Q: The target is NAD(P)H-dependent FMN reductase from Flavobacteriaceae.

Target sequence: MKRIIAFTGSNNPVSINEKLIKYIIKEFPKSGIEFTDIKKYTLPIYSQEIEQKGIPNQAKELFQLLTTAEGFILASPEHNGLPSAFLKNTIDWLSRIDQRFLGDKPILLLSTSPGATGGNTHLEILANLVQRWGGQLVGRFSLGSFQQNFNDDINSLNNSKDEESLKKLVIDLLSKQSVDKNENKDEVKDGSTSSSGYGKIKTTLNTPHAEYSTINEKEKEHRKEQLHGTLRREARTETLMNEIVSRYKNKGFL

Starting minibinder: NPQMDKIADLMIDLLDQLMLMVGDYEEVEGEEKEKGKKKAKDLEDLRDELKDAAKKFISYKKKGEKKKAKDALEDFIDAFQKNYNKILDQ

Predicted starting complex, target first:
């Protein structure tokens, strides 16, 4: 499973940009999208003097974490028409380790705010800059008027067009990760499956029969465990509905 | 109303379980892949219908509109009961 690191440019403990990331994770289960709280990487304000004494270990740790990703989602708050000082400082330190710290990976840029534009102005600035940092921009999305357009009770967008637009960009991010491996050959092509690496078939033909049987038994056992997990989830879902119905029929409802 | 608050929590949990099931069926490979993709799509369509009903229930609950909240809850239950097992049995 390919790793997508989703993070916010906010150091605020309560972040509406984080809620937008959490919405995406819920809508794309098992996609490999993981929230990373980068507030844990405490970095001094960048200065040449500090760098001369050594790059902070937490900047190196964050950089190392970012190298494990096959793609990124950045939900960035707008501060005074710009990215936050927190995000800017983090970028400053990462760029001292590797100017292309996003590793030529796809990135989706998001922003939301209480204001009508949702931080769109600063998002345009970021969109023009991520290539310098090794990001392949997939697209950008801003959600204005957060309180009217995001339902905190159910953790969802209120408008189906906003949902459609955002989900399409996430699908493009996930597909570009796979398609970029295939499309390195030709973007005009229909996305060849040659990245499958069928050279393994040749190796398999030379393997003793007992090894083939052992491999197949492990695969069958793994699929059994997945089926049992799915059936348990189906039963849990019915249990939840039964409890809803039971409470609805209790006289305390009315 | 404590019962309405608990029902809202249960609705949210149920919606989350349905999306995890969508992911389960999207992972199906081999001969059952197309069947899994159809179940995943149908489950997500059901979840979206249920999500709309849950939003209405929570909104009417907050406004104190008990009859409208009851109607939204009944829509939620009805949509699930009509479709869930049909989707799983296809």

A: All structures and outcomes here come from computation, and none from experiment.

Q: What do the binder substitutions Glu29Asp and Glu44Ile do?

A: The ranking is essentially unchanged, and the parent, the best design so far, stays. Position 29 loses only a faint contact with target Arg223. In helix 2, Ile44 gives up a salt bridge to target Lys167 but escapes the like charge of target Glu27, so these effects may cancel.

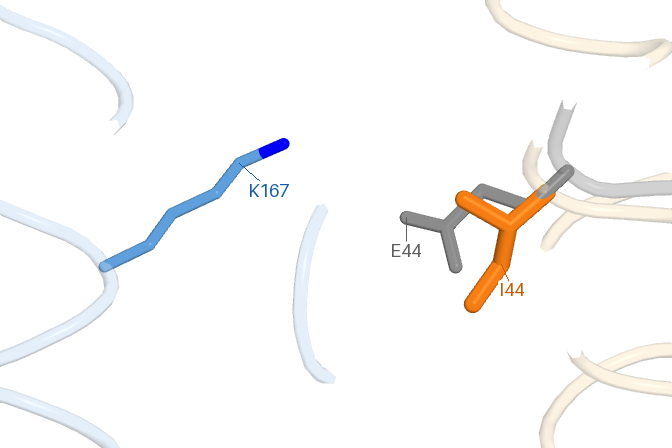
Glu44Ile beside target Lys167, with the old side chain gray, the new one orange and target residues blue. Here and below, any dashes link polar atoms that lie close in one sampled model; a bond that most other predictions lack is treated as absent in the text.

Q: And Met11Gly with Ile77Arg?

A: The calculation has no clear preference, so neither is kept. Position 11 only grazes target Ile244 either way. In helix 3, Arg77 retains target Met241 and Val245 but loses Ile244 and Tyr248. A new salt bridge from binder Asp13 to target Arg236 may compensate.

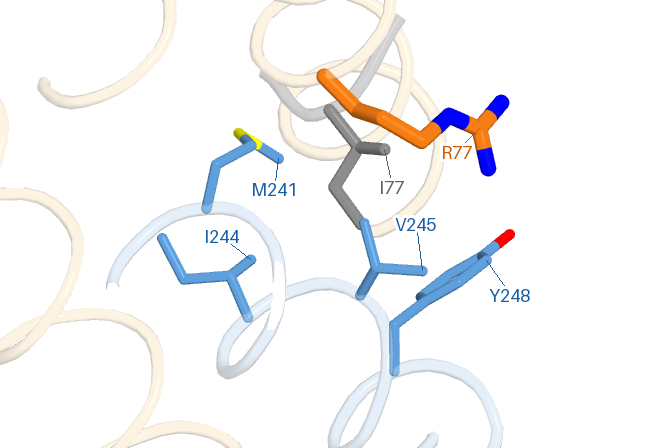
Ile77Arg with target Met241, Ile244, Val245 and Tyr248.

Q: How do Leu20Tyr and Glu44Lys fare?

A: This design ranks worse and is dropped. Tyr20 rests against target Arg233, as leucine does. Lys44 turns the salt bridge with target Lys167 into a meeting of positive charges. Since the step with Ile44 is neutral, repulsion is a likelier cause than the missing bridge, though tyrosine may contribute.

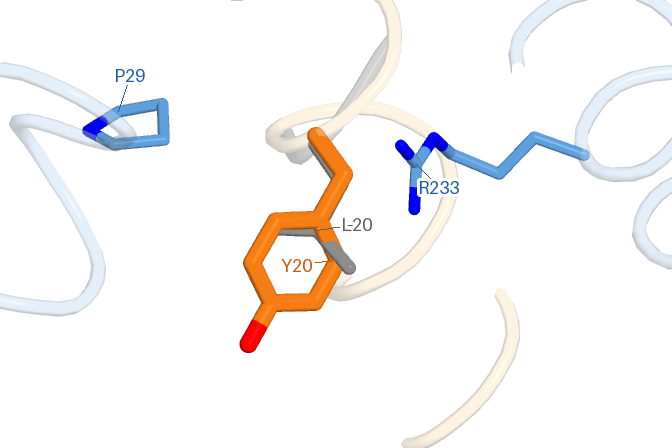
Leu20Tyr with target Pro29 and Arg233.

Q: What about Met11Phe and Gln17Asp, both in helix 1?

A: Predicted binding is weaker, and the parent stands. Phe11 makes fuller contact with target Ile244, while Asp17 turns simple contact with target Arg236 into a salt bridge. Binder Met19 and Glu44 lose contacts elsewhere, but the local gains leave the decline unexplained.

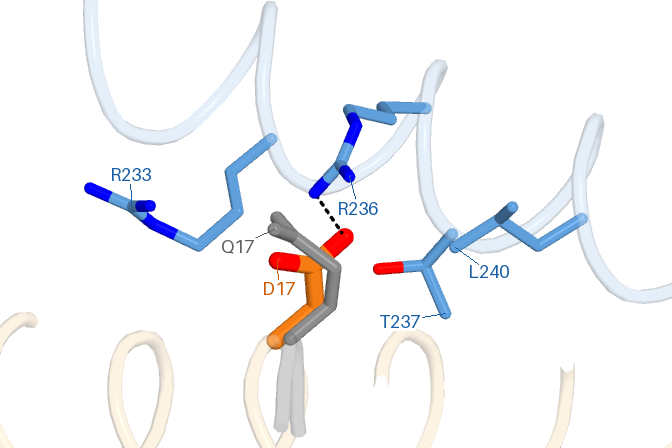
Gln17Asp with target Arg233, Arg236, Thr237 and Leu240.

Q: What follows from Leu14Ile and Lys51Arg?

A: The modelled interface improves, making this the new parent. Ile14 keeps leucine's hydrophobic partners, target Leu240 and Met241. In helix 2, Arg51 loses a hydrogen bond to target Ser156, but lies against Ile154 and bridges to Glu27 as well as Glu163. Arginine's broad charged tip plausibly suits these two acids, although the substitutions are not tested separately.

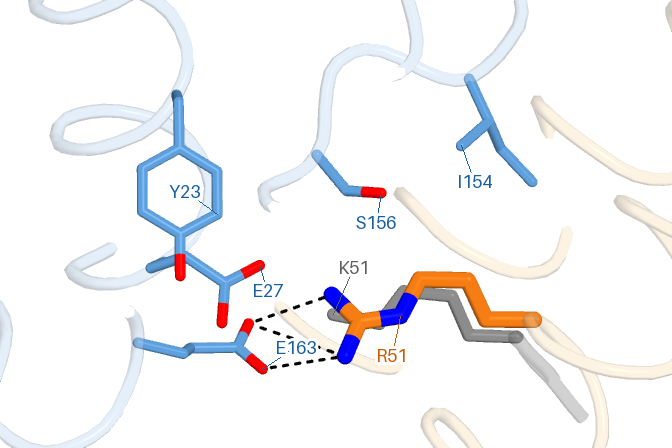
Lys51Arg with target Tyr23, Glu27, Ile154, Ser156 and Glu163.

Q: And Phe76Tyr plus Gln81Met in helix 3?

A: The result ranks level with the parent, which is retained. Either ring at 76 meets target Met241, and Met81 joins it there, where glutamine only skims Val245. The binder also shifts, gaining contacts with target Lys60, Phe63 and Gln64 while losing its salt bridge to Lys26.

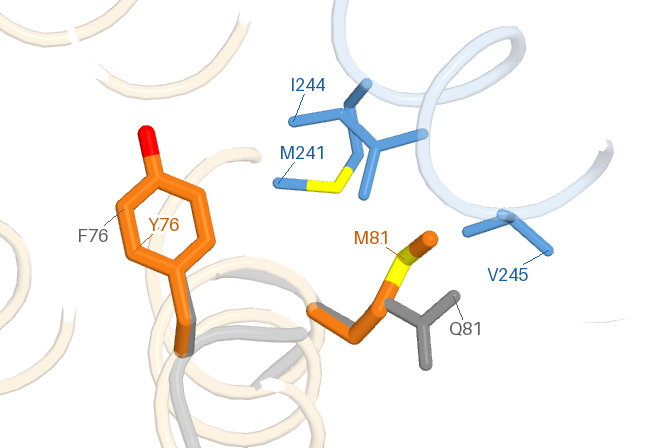
Phe76Tyr and Gln81Met with target Met241, Ile244 and Val245, the old binder overlaid on the new pose.

Q: What happens with Asp16Met and Glu74Ile?

A: They give a poorer predicted binder and are discarded. Met16 cannot form aspartate's salt bridge to target Lys26, and meets target Glu51 and Ile55 in a shifted pose. Ile74 loses the hydrogen bond to target Tyr248 and most of that contact. Removing two polar anchors together may be the cost.

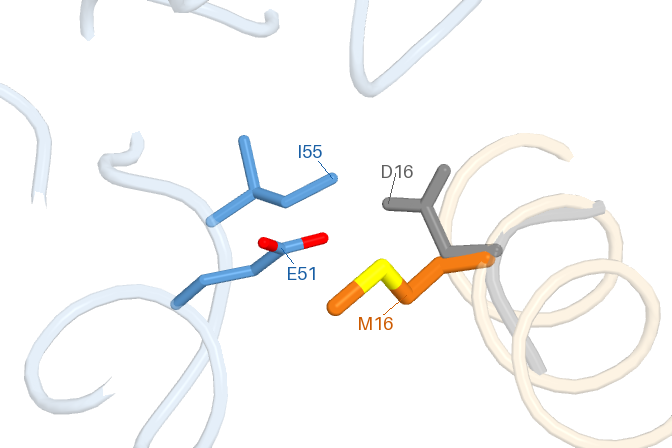
Asp16Met with target Glu51 and Ile55, the old binder overlaid on the new pose.

Q: How does the step with Gln17Met and Leu73Val turn out?

A: It is favored by the calculation and becomes the parent. Gln17 only brushes the target, whereas Met17 settles against its Arg233 and Arg236, probably because a flexible nonpolar chain suits their hydrocarbon stems. The smaller Val73 keeps target Tyr248 and Phe253, and binder Gln3 gains contacts nearby. Either substitution could be responsible.

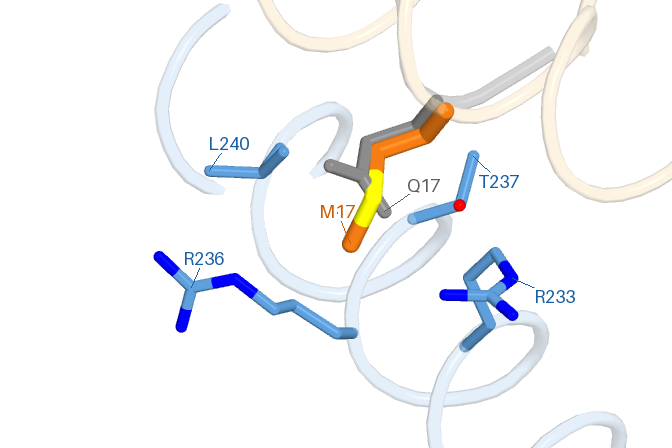
Gln17Met with target Arg233, Arg236, Thr237 and Leu240.

Q: What about Met19Asp and Leu88Met?

A: The modelled interface deteriorates sharply, so both are rejected. Position 88 touches target Glu234 with either residue. Met19 lies against target Glu27, but Asp19 finds no lasting partner. The binder moves, and its salt bridges to target Lys26 and Lys30 break. Placing one acid beside another may drive this.

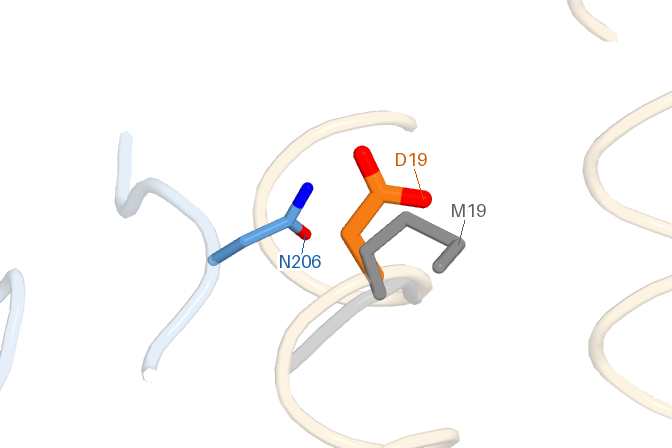
Met19Asp with target Asn206, the old binder overlaid on the new pose.

Q: And Gln3Asn with Val28Ala?

A: Predicted binding hardly changes, and the parent remains. The shorter Asn3 still hydrogen bonds to target Arg247 and adds a bond to its backbone, perhaps offsetting lost contact with Asn250 and Phe253. Loop position 28 has no consistent partner either way.

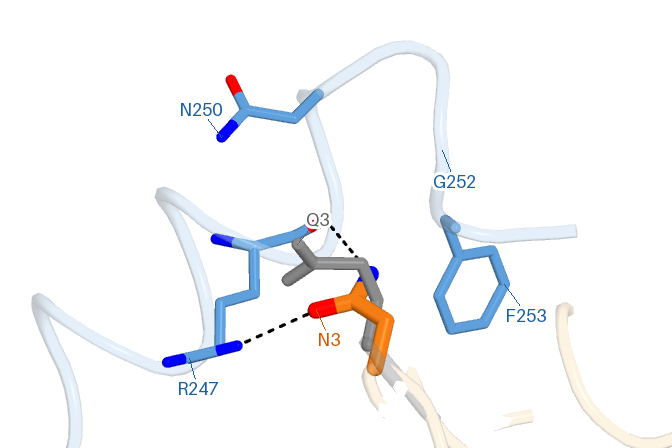
Gln3Asn with target Arg247, Asn250, Gly252 and Phe253.

Q: What do Glu29Ala and Ile58Leu bring?

A: The design ranks about the same and is not carried forward. Ala29 loses a loop contact with target Tyr198, while position 58 in helix 2 trades target Asp153 for neighboring Ile154. Both positions appear tolerant.

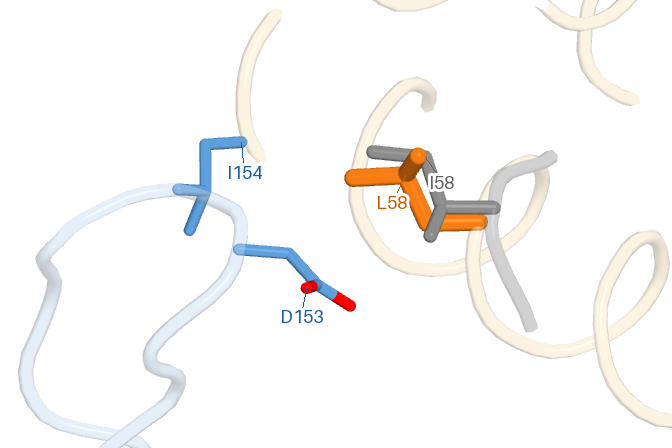
Ile58Leu with target Asp153 and Ile154.

Q: How about Met21Leu and Gly23Ala in helix 1?

A: This is a better predicted binder, and it replaces the parent. Leu21 keeps methionine's contacts with target Arg233 and Glu234. Alanine's methyl reaches target Pro29 and Lys30, which glycine scarcely meets, and binder Leu20 now touches both too. Alanine also generally steadies helices, though the gain belongs to the pair.

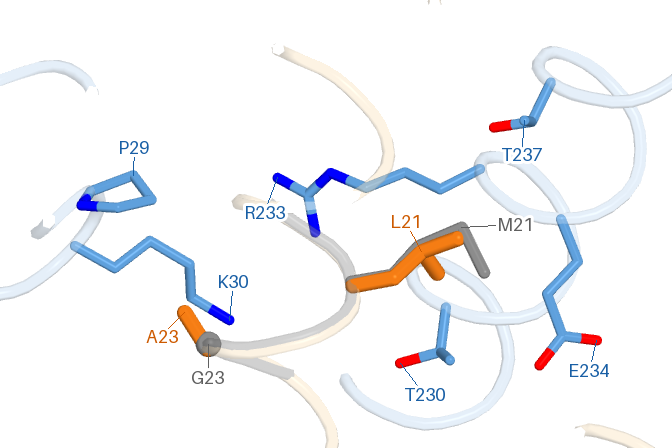
Met21Leu and Gly23Ala with target Pro29, Lys30, Thr230, Arg233, Glu234 and Thr237.

Q: And Leu21Arg with Tyr84Asn?

A: The calculation finds little difference, leaving the parent in place. Arg21 keeps target Arg233 and Glu234, presumably through its long stem. In helix 3, Asn84 loses tyrosine's contact with target Thr237 and its bond to the Glu234 backbone, but hydrogen bonds to Glu238 in place of binder Asn85.

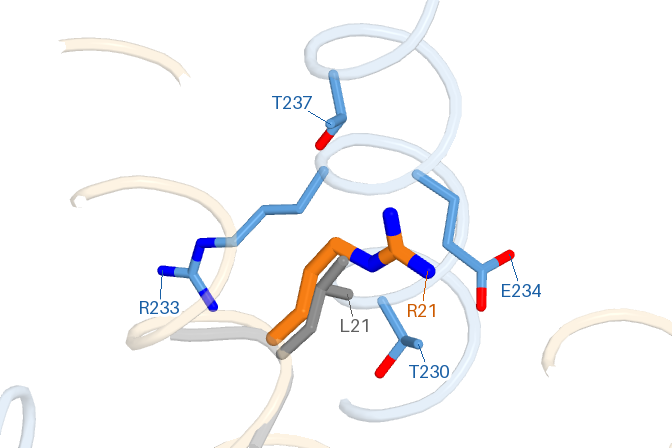
Leu21Arg with target Thr230, Arg233, Glu234 and Thr237.

Q: What comes of Gln3His and Leu18Asn?

A: Predicted binding is far weaker, and neither is adopted. His3 keeps the hydrogen bond to target Arg247 and adds one to Asn250, while Asn18 loses a marginal contact with target Thr237. The pose shifts, breaking binder Asp16's salt bridge to target Lys26. The local changes seem too small to explain this; Leu18 may support the binder's own fold.

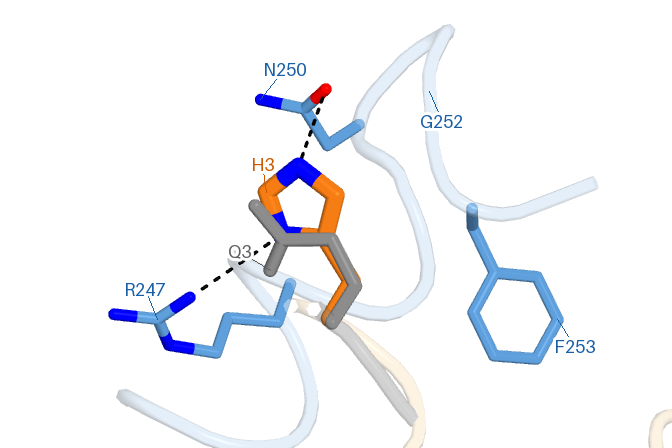
Gln3His with target Arg247, Asn250, Gly252 and Phe253, the old binder overlaid on the new pose.

Q: Which design is best overall?

A: The one combining Leu14Ile, Gln17Met, Met21Leu, Gly23Ala, Lys51Arg and Leu73Val. It ranks far better than the start, with a confidently predicted interface.

Final sequence: NPQMDKIADLMIDILDMLMLLVADYEEVEGEEKEKGKKKAKDLEDLRDELRDAAKKFISYKKKGEKKKAKDAVEDFIDAFQKNYNKILDQ

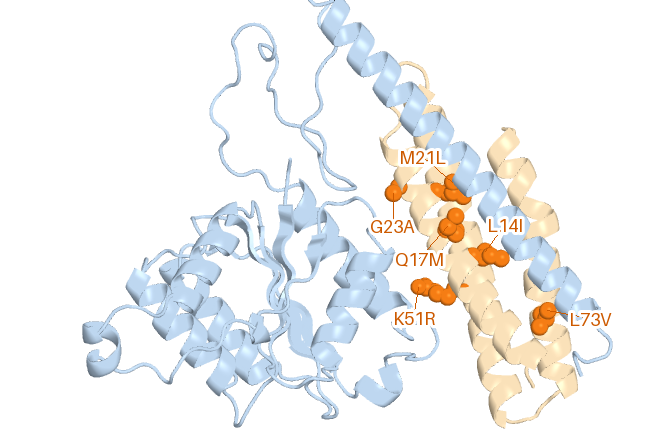
The final complex, target pale blue and binder pale orange, with side chains that differ from the start as orange spheres.

Q: What does this target want from a binder?

A: The predictions favor nonpolar side chains at binder positions 7, 10, 14, 73, 76, 77 and 80, covering the target from Leu240 to Phe253. They also favor methionine at 17 against target Arg233 and Arg236, and alanine at 23 against Pro29, each introduced alongside another substitution.

Polar contacts surround these: binder Asp16 pairs with target Lys26, Asp24 with Lys30 and Arg233, Arg51 with Glu27 and Glu163, and Glu74 with Tyr248.

Judging from paired substitutions, the predictions argue against lysine at binder position 44, aspartate at 17 or 19, removing the acids at 16 and 74 together, and combining His3 with Asn18. An added salt bridge or hydrogen bond does not by itself ensure stronger predicted binding.